# Engineering a nanobody against Bacteroidota hemoglobin

The target is hemoglobin from Bacteroidota: MTIQEINIVKRTWKLLRDVDPQLLGDVFYRRLFLTYPSVRPMFREPMTTQYHKFVDMLSLIVSRIDRPEEVMSEIAQLAQRHERYGVKPEHYPVVGETLLWTLEQGLGNQWNNDVKQAWEACYQTLVQAMLEKA

The starting nanobody, numbered sequentially along its chain, is: DVQLVESGGGLVQPGGSLRLSCAASGFTISTYIMGWFRQAPGKEREFIGAIRIRYDTTFYAVSEKGRFTISRDNSKNTLYLQMNSLRPEDTAVYYCAALSVSDSTSPDFNYWGQGTLVTVSS

Predicted complex (target, then binder):
């Protein structure tokens, strides 16, 4: 990622987190289950717990996106959970669409091509690190 | 009737370049996630990469980063794979695949082409 992309991701994430992080998780999982109902049985914990884990994990990744090696144990645990659920490499671009859609809804007028490209680069960086650890 | 037809495969020398095409019919690619896969003799099918048409963004498997480029032409309803710096280990049948975001209940690609053979002679 470029320095500009990292700064965009960190700035826009702060905007979303300051509003209501539980709402962001709720919007993401509602969209995911609406689009891909077959993945719903994989989530056995209460959804409020899932929203917290989603926001906390994304916050951690964004804070370290310029040095992803600093969160390798968290990335490895995430990759291991996905492997146990049967997640394949081709699934990540599909689920990433749900994340980008969620960000677009949350950022509204702040969403533009530069923001889209920065978050795509961020997501690709995460997924590449996960595929190397799986 | 959804169809994906790959073309542009053939014999190429190591270090060479080749562009594969995937012509789609029965649907408009702009509403889909489109992908490329390959299967070498005796190996499992391997994901190369995908494009999320709605966001105009691409995703690549780590091993093919920098050598392969996915693109599309919405006016021709066609997906492309540009392959550069080809090696004998790139010899495989290459498949185009599609996933309808609006119609699918699973994140698995559910439409597949017949494949096109790429042979990189050593």
């Amino acid at each position: 990622m470029t320095i500009q992309e990292i700064n965009i991701v960190k700035r826009t994430w702060k905007l979303l987190r300051d509003v209501d992080p539980q709402l962001l998780g709720d919007v993401f999982y509602r969209r995911l289950f609406l689009t891909y109902p077959s993945v719903r049985p994989m989530f056995r914990e209460p959804m409020t717990t899932q929203y917290h884990k989603f926001v906390d994990m994304l916050s951690l990744i964004v804070s370290r996106i310029d040095r992803p090696e600093e969160v390798m144990s968290e990335i490895a645990q995430l990759a291991q959970r996905h492997e146990r659920y049967g997640v394949k490499p081709e699934h990540y671009p599909v689920v990433g669409e749900t994340l980008l859609w969620t960000l677009e809804q949350g950022l509204g007028n702040q969403w533009n091509n530069d923001v889209k490209q920065a978050w795509e680069a961020c997501y690709q960086t995460l997924v590449q690190a996960m595929l190397e650890k799986a | 009737d959804v169809q994906l037809v790959e073309s542009g495969g053939g014999l190429v020398q190591p270090g060479g370049s080749l562009r594969l095409s995937c012509a789609a019919s029965g649907f408009t690619i702009s509403t889909y996630i489109m992908g490329w896969f390959r299967q070498a003799p005796g190996k499992e099918r391997e994901f190369i990469g995908a494009i999320r048409i709605r966001y105009d963004t691409t995703f690549y498997a780590v091993s093919e980063k920098g050598r392969f480029t996915i693109s599309r032409d919405n006016s021709k309803n066609t997906l492309y794979l540009q392959m550069n710096s080809l090696r004998p280990e790139d010899t495989a049948v290459y498949y185009c695949a599609a996933l309808s975001v609006s119609d699918s209940t699973s994140p698995d690609f559910n439409y597949w082409g017949q494949g096109t053979l790429v042979t990189v002679s050593s």

Every structure and outcome here is computed, with no laboratory measurement behind it.

## The CDR3 loop and position 57 of CDR2

Candidate 1 carries P107Y in CDR3, and with it the binder likely ranks far below the starting design. The binder's P107 nestles among target residues Y36, V39, H91 and V94, whereas the tyrosine variant cannot be placed reliably on the target. A large aromatic ring may not fit where the compact proline does, and the loop also loses proline's restraint on its backbone.

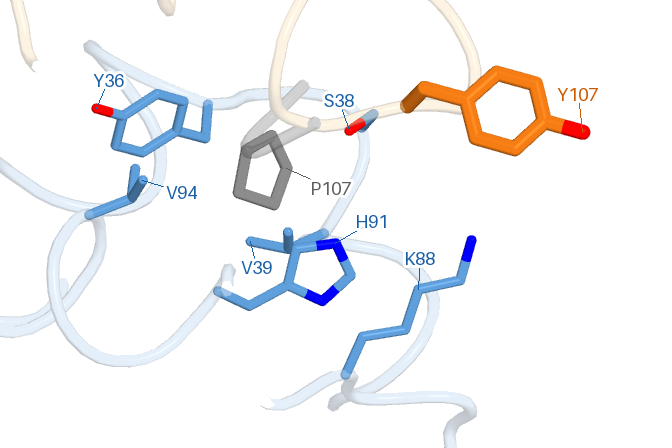
P107Y laid onto the earlier pose near target Y36, V39, H91 and V94, with the old side chain gray, the new one orange and target residues blue. These views use one predicted model apiece and draw its polar contacts as dashes; the text follows the consensus of the predictions, so the two can differ.

Candidate 2 is S104T, also in CDR3, after which predicted affinity is greatly reduced. The serine only grazes the target's T35 and Y36, yet the variant has no dependable binding pose. So light a contact does not explain the loss, though a side chain that branches next to the backbone might disturb the loop's shape.

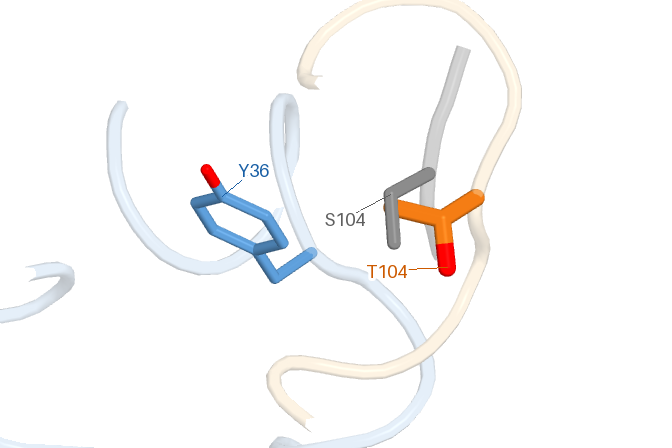
S104T beside the target's Y36.

In candidate 3, the T57K variant, the interaction with the target is predicted to weaken. The binder's T57, in CDR2, lies against the target's E120 and hydrogen-bonds to it. Lysine could in principle form a salt bridge with that glutamate, but no convincing complex emerges. A short hydroxyl-bearing side chain may suit the spacing better than a long, charged one.

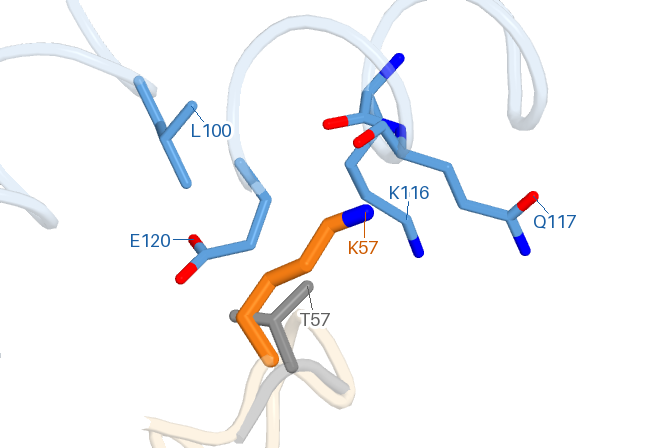
T57K laid onto the earlier pose, with target L100, K116, Q117 and E120.

With T57M, candidate 4, the binder likely ranks far below the starting design. Methionine has no hydroxyl to donate a hydrogen bond to the target's E120, and the pose is again uncertain. Both replacements lengthen the side chain and remove that hydroxyl, so either size or hydrogen bonding could account for the preference for threonine.

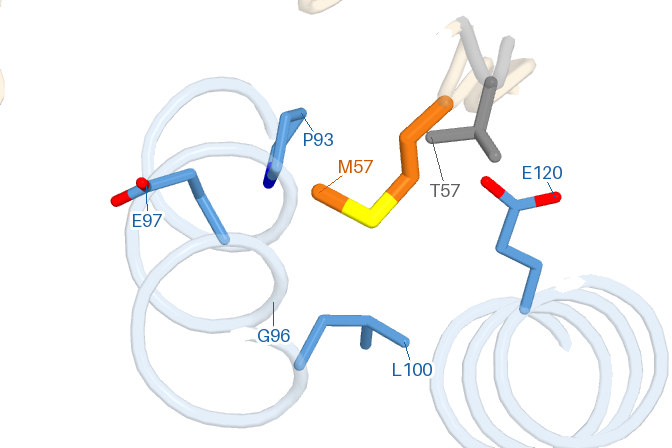
T57M among target P93, G96, E97, L100 and E120.

After S106N, candidate 5, computed affinity drops sharply. This CDR3 serine brushes the target's Y36 and S38, and with asparagine there is no trustworthy pose to inspect. The larger amide may crowd the loop, but the contacts leave the cause open.

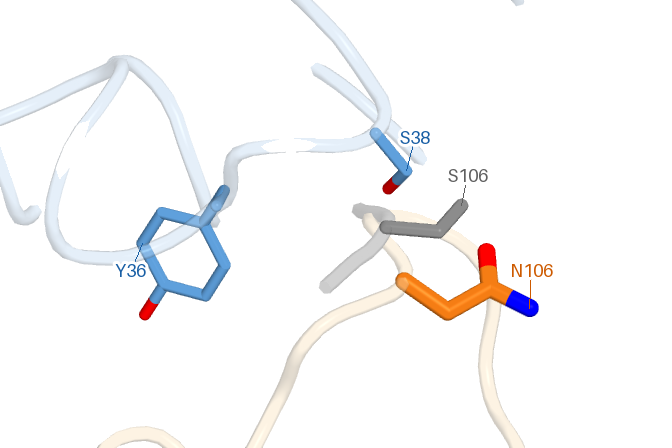
S106N beside target Y36 and S38.

In candidate 6, the T105S variant, the modelled interaction is essentially preserved. Either residue at this CDR3 position rests on the target's P37 and hydrogen-bonds to its S38, including a bond from backbone to backbone. Threonine's extra methyl group therefore seems dispensable. With no clear gain, the mutation is not carried forward.

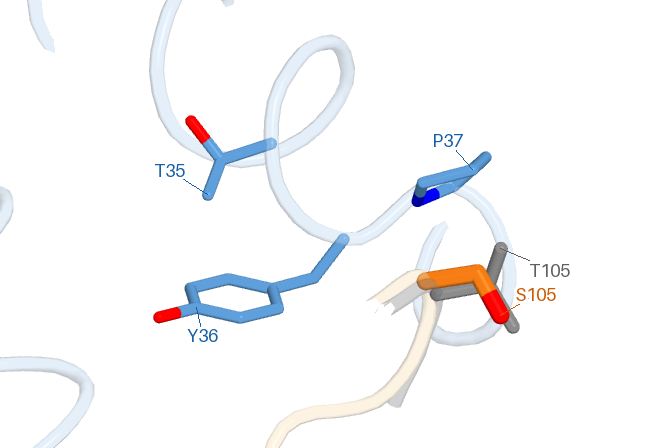
T105S with target T35, Y36 and P37.

With S106D, candidate 7, the binder likely ranks below the starting design. Serine's glancing contact with the target's Y36 and S38 gives way to a complex of uncertain geometry. Since neutral asparagine is also disfavored here, negative charge is unlikely to be the whole explanation.

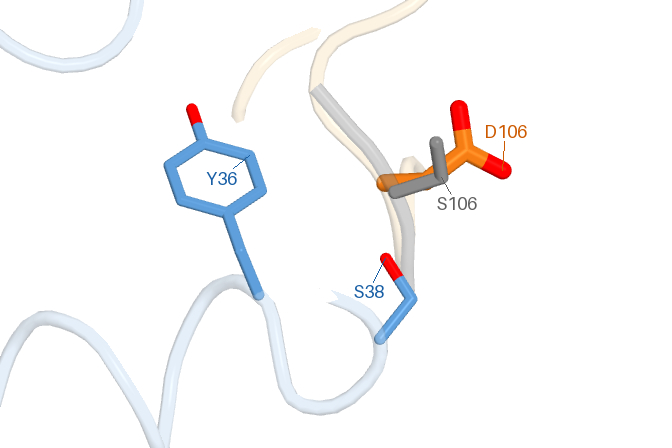
S106D beside target Y36 and S38.

After S104I, candidate 8, expected affinity is much lower. Isoleucine replaces a small polar residue at the fringe of the target's T35 and Y36, and the binder finds no reliable position. Like threonine, it branches at the β carbon, which supports the idea that this part of CDR3 tolerates little bulk near its backbone. The starting sequence remains the best design so far.

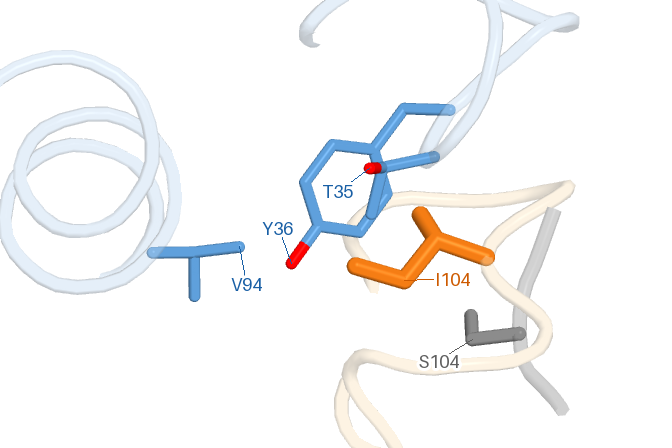
S104I laid onto the earlier pose, with target T35, Y36 and V94.

## CDR2 against the target helix from P93 to E97

In candidate 9, the R52I variant, the predicted interaction is strengthened. The binder's R52 hydrogen-bonds to the backbone of target P93, lies against G96 and E97, and forms a salt bridge with E120. Isoleucine keeps only the packing against E97. Nearby, binder I33 gains contact with target P93 and binder Y55 gains a hydrogen bond to target E104, while binder R54 gives up its salt bridge with E97.

A compact hydrophobic side chain may let the neighboring residues settle more favorably, outweighing the polar bonds it forfeits. R52I is kept, and this becomes the best design so far.

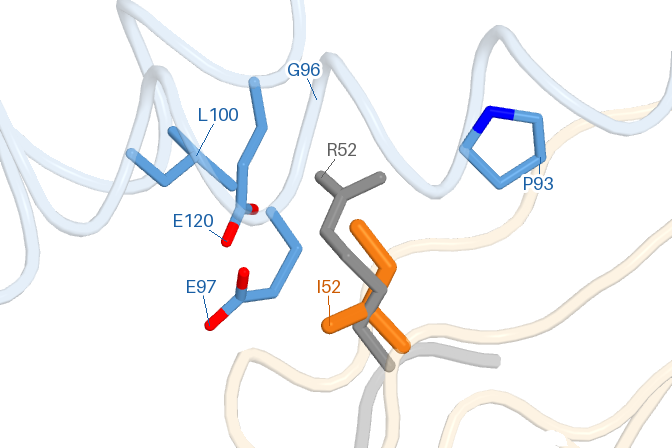
R52I with target P93, G96, E97, L100 and E120.

With A50V added, candidate 10 likely ranks below the best design so far. Both alanine and valine touch the target's P93, but with valine the binder's I33 loses its own contact with that proline. A new salt bridge from binder D108 to target K88, and packing of binder F109 against target V94, do not compensate. The two extra methyl groups may shift an already close fit.

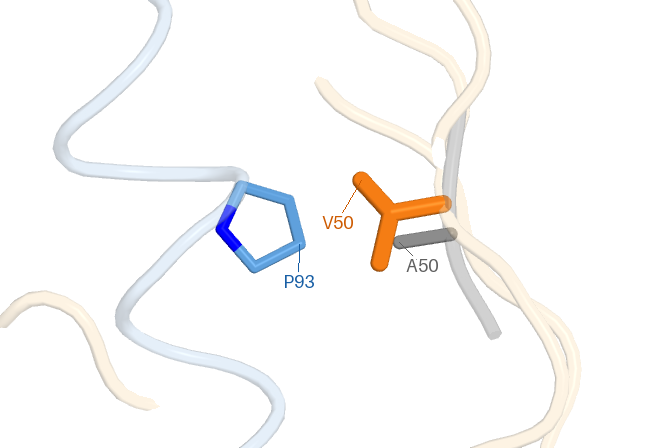
A50V against the target's P93.

## CDR3 beside target residues Y36 to V39

After P107G, candidate 11, predicted affinity is reduced. Proline's packing against target Y36, V39, H91 and V94 dwindles to a faint contact with Y36 and S38. The effect spreads: binder L99 leaves target V94, and binder T105 loses both its contact with P37 and its backbone-to-backbone bond with S38. Taken with P107Y, this suggests that proline offers both a suitable volume and the stiffness to position its neighbors.

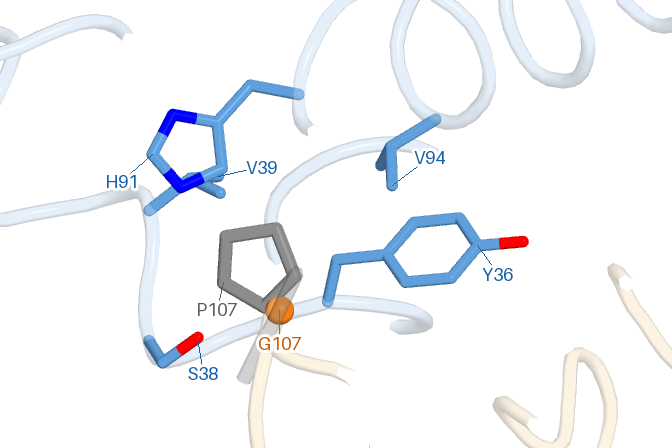
P107G with target Y36, S38, V39, H91 and V94.

In candidate 12, the S106I variant, the computed interaction is weakened. Serine skims the target's Y36 and S38, but isoleucine makes no lasting contact, and binder T105 again loses its packing on P37 and its backbone-to-backbone bond with S38. Elsewhere, binder D108 gains a hydrogen bond to target Y36, and binder T57 replaces F59 against target Q124. Bulk at position 106 appears to displace the adjacent backbone.

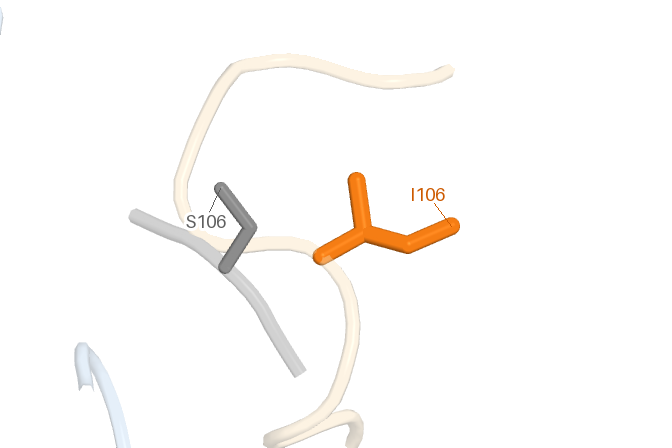
S106I, with the earlier binder laid onto the new pose and no target residue near enough to draw.

## The tip of CDR2

With Y55N, candidate 13 likely ranks below the best design so far. The tyrosine lies against the target's L100 and K116 and hydrogen-bonds to E104 and to the backbone of W101, while its own backbone bonds to K116. Asparagine merely grazes K116. Binder R54 also switches its salt bridge from E104 to E97, and binder I33 and V62 lose contact with target P93 and L131, respectively. Asparagine is polar, but it seems to lack the reach and broad surface this site calls for.

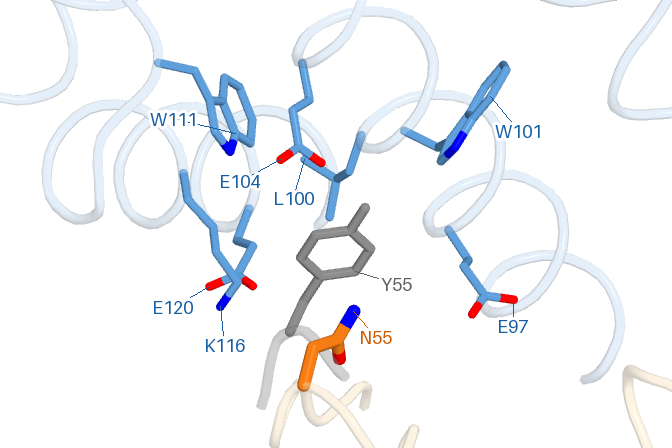
Y55N among target residues including L100, W101, E104 and K116.

After R54L, candidate 14, modelled affinity falls. In the best design so far, the binder's R54 forms a salt bridge with the target's E104. Leucine cannot do this and finds no steady partner of its own. As the other contacts are unchanged, the lost charge pair is the most plausible cause.

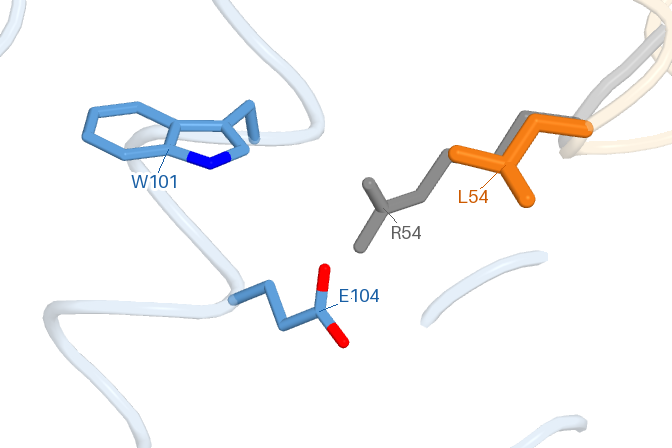
R54L with target W101 and E104.

## CDR3 positions 105 and 106, and CDR2 position 52

Candidate 15 repeats S106D, now alongside R52I, and the interaction is predicted to weaken. This time the complex can be inspected: aspartate touches the target's Y36 and S38 as lightly as serine does, while binder L99 loses contact with target V94. Asparagine, isoleucine and aspartate differ in chemistry but are all larger than serine, which points to size as the constraint.

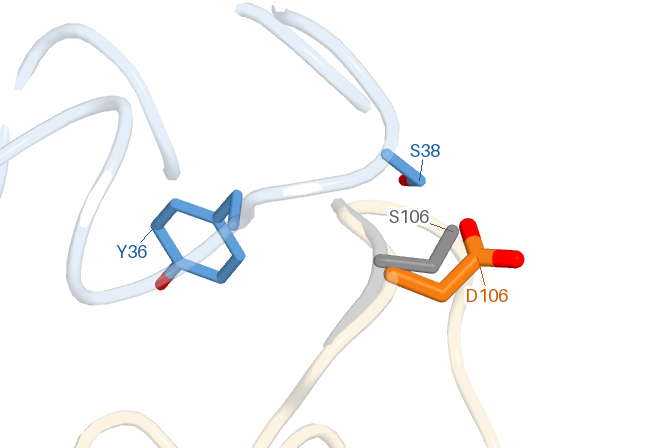
S106D in the R52I design, beside target Y36 and S38.

With I52E, candidate 16 likely ranks far below the best design so far. Isoleucine rests against the target's E97, whereas the glutamate variant has no well-defined pose. Repulsion from the target's E97 and E120 is a reasonable inference. Charge alone cannot explain this position, however, since neutral isoleucine also outranks positive arginine.

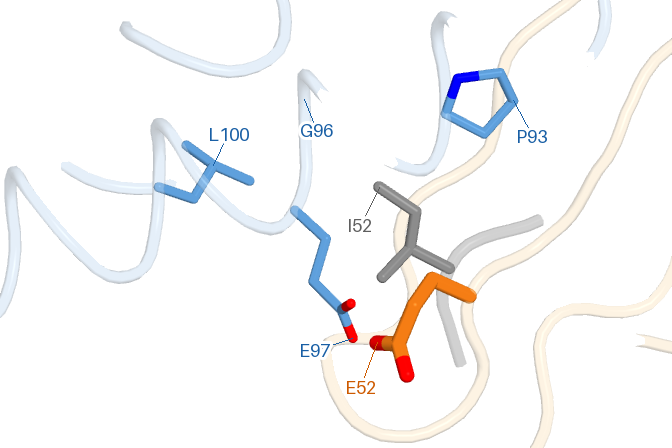
I52E with target P93, G96, E97 and L100.

After T105D, candidate 17, predicted affinity is greatly improved. Aspartate makes the same contacts as threonine, resting on the target's P37 and hydrogen-bonding through its backbone to S38. The differences lie elsewhere: binder Y32, in CDR1, now meets target T35 and E97, and binder R54 meets target W101. Binder L99 and V101 lose their contacts with V94 and E97, respectively.

The carboxylate forms no salt bridge with the target, so its own contacts do not explain the gain. It may favor a slightly different seating of the whole nanobody. T105D joins R52I in the best design so far.

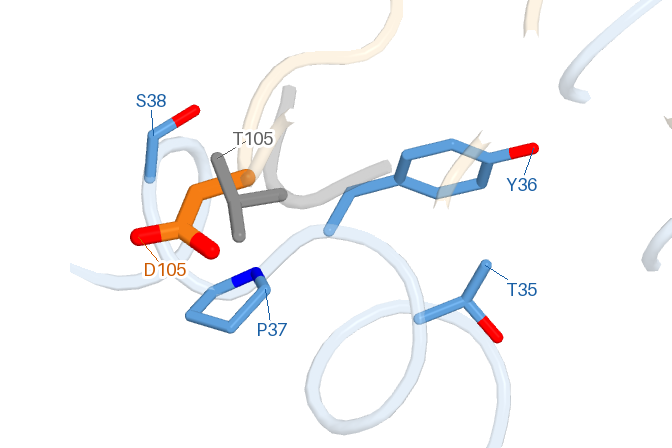
T105D with target T35, Y36, P37 and S38.

In candidate 18, the D105S variant, the modelled interaction is weakened. Serine retains the contacts with the target's P37 and S38, but binder Y32 withdraws from T35 and E97, binder I52 loses contact with G96, and binder V101 returns to E97. This partial reversal supports an indirect role for aspartate, and D105 stays.

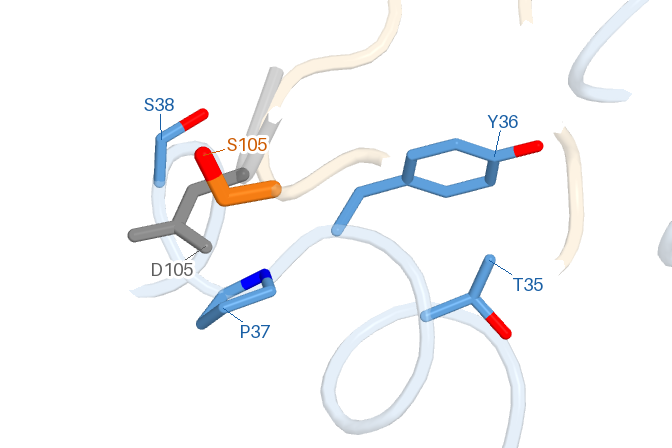
D105S with target T35, Y36, P37 and S38.

## The whole interface

The best design overall is candidate 17, R52I+T105D. It is predicted to bind far better than the starting nanobody, and its interface is modelled with confidence.

Its sequence is: DVQLVESGGGLVQPGGSLRLSCAASGFTISTYIMGWFRQAPGKEREFIGAIIIRYDTTFYAVSEKGRFTISRDNSKNTLYLQMNSLRPEDTAVYYCAALSVSDSDSPDFNYWGQGTLVTVSS

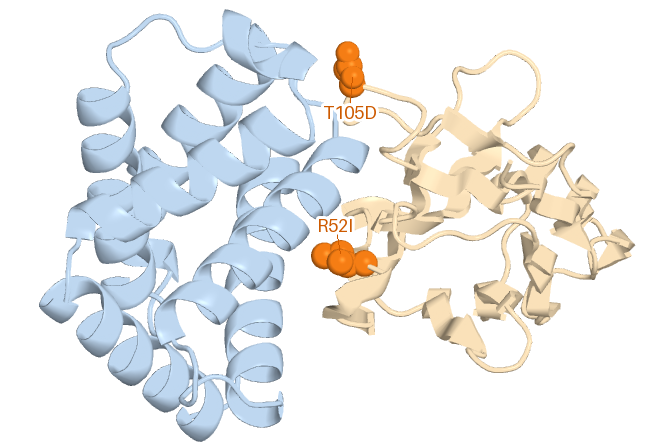
The final complex, with the target pale blue, the binder pale orange and the side chains changed by R52I+T105D as orange spheres.

In CDR2, the predictions favor a small A50 against the target's P93 and a compact, hydrophobic I52 over G96 and E97. They favor a positive R54 to pair with target E104, and an aromatic, hydrogen-bonding Y55 to reach L100, W101, E104, W111 and K116. At position 57 they favor threonine, whose hydroxyl can bond to the target's E120.

In CDR3, they favor aspartate over threonine or serine at 105, where the backbone bonds to target S38. The flanking positions, 104 and 106, do best as small serines despite making little contact, and P107 fills the space among target Y36, V39, H91 and V94.

Other binder residues support the modelled interface, although their preferences are untested. Y32 and I33 of CDR1 cover target T35, P93, V94 and E97, while D108 and F109 of CDR3 meet target H91 and E90. Framework residues F37 and F47 also lie against E90, and binder F59, Y60 and V62 line the target helix from Y123 to E132.

The predictions argue against added bulk at binder positions 50, 104 and 106, long side chains at 57 and a negative charge at 52. They also discourage removing the charge at 54 or the ring at 55, and exchanging proline at 107 for either a large aromatic residue or a flexible glycine.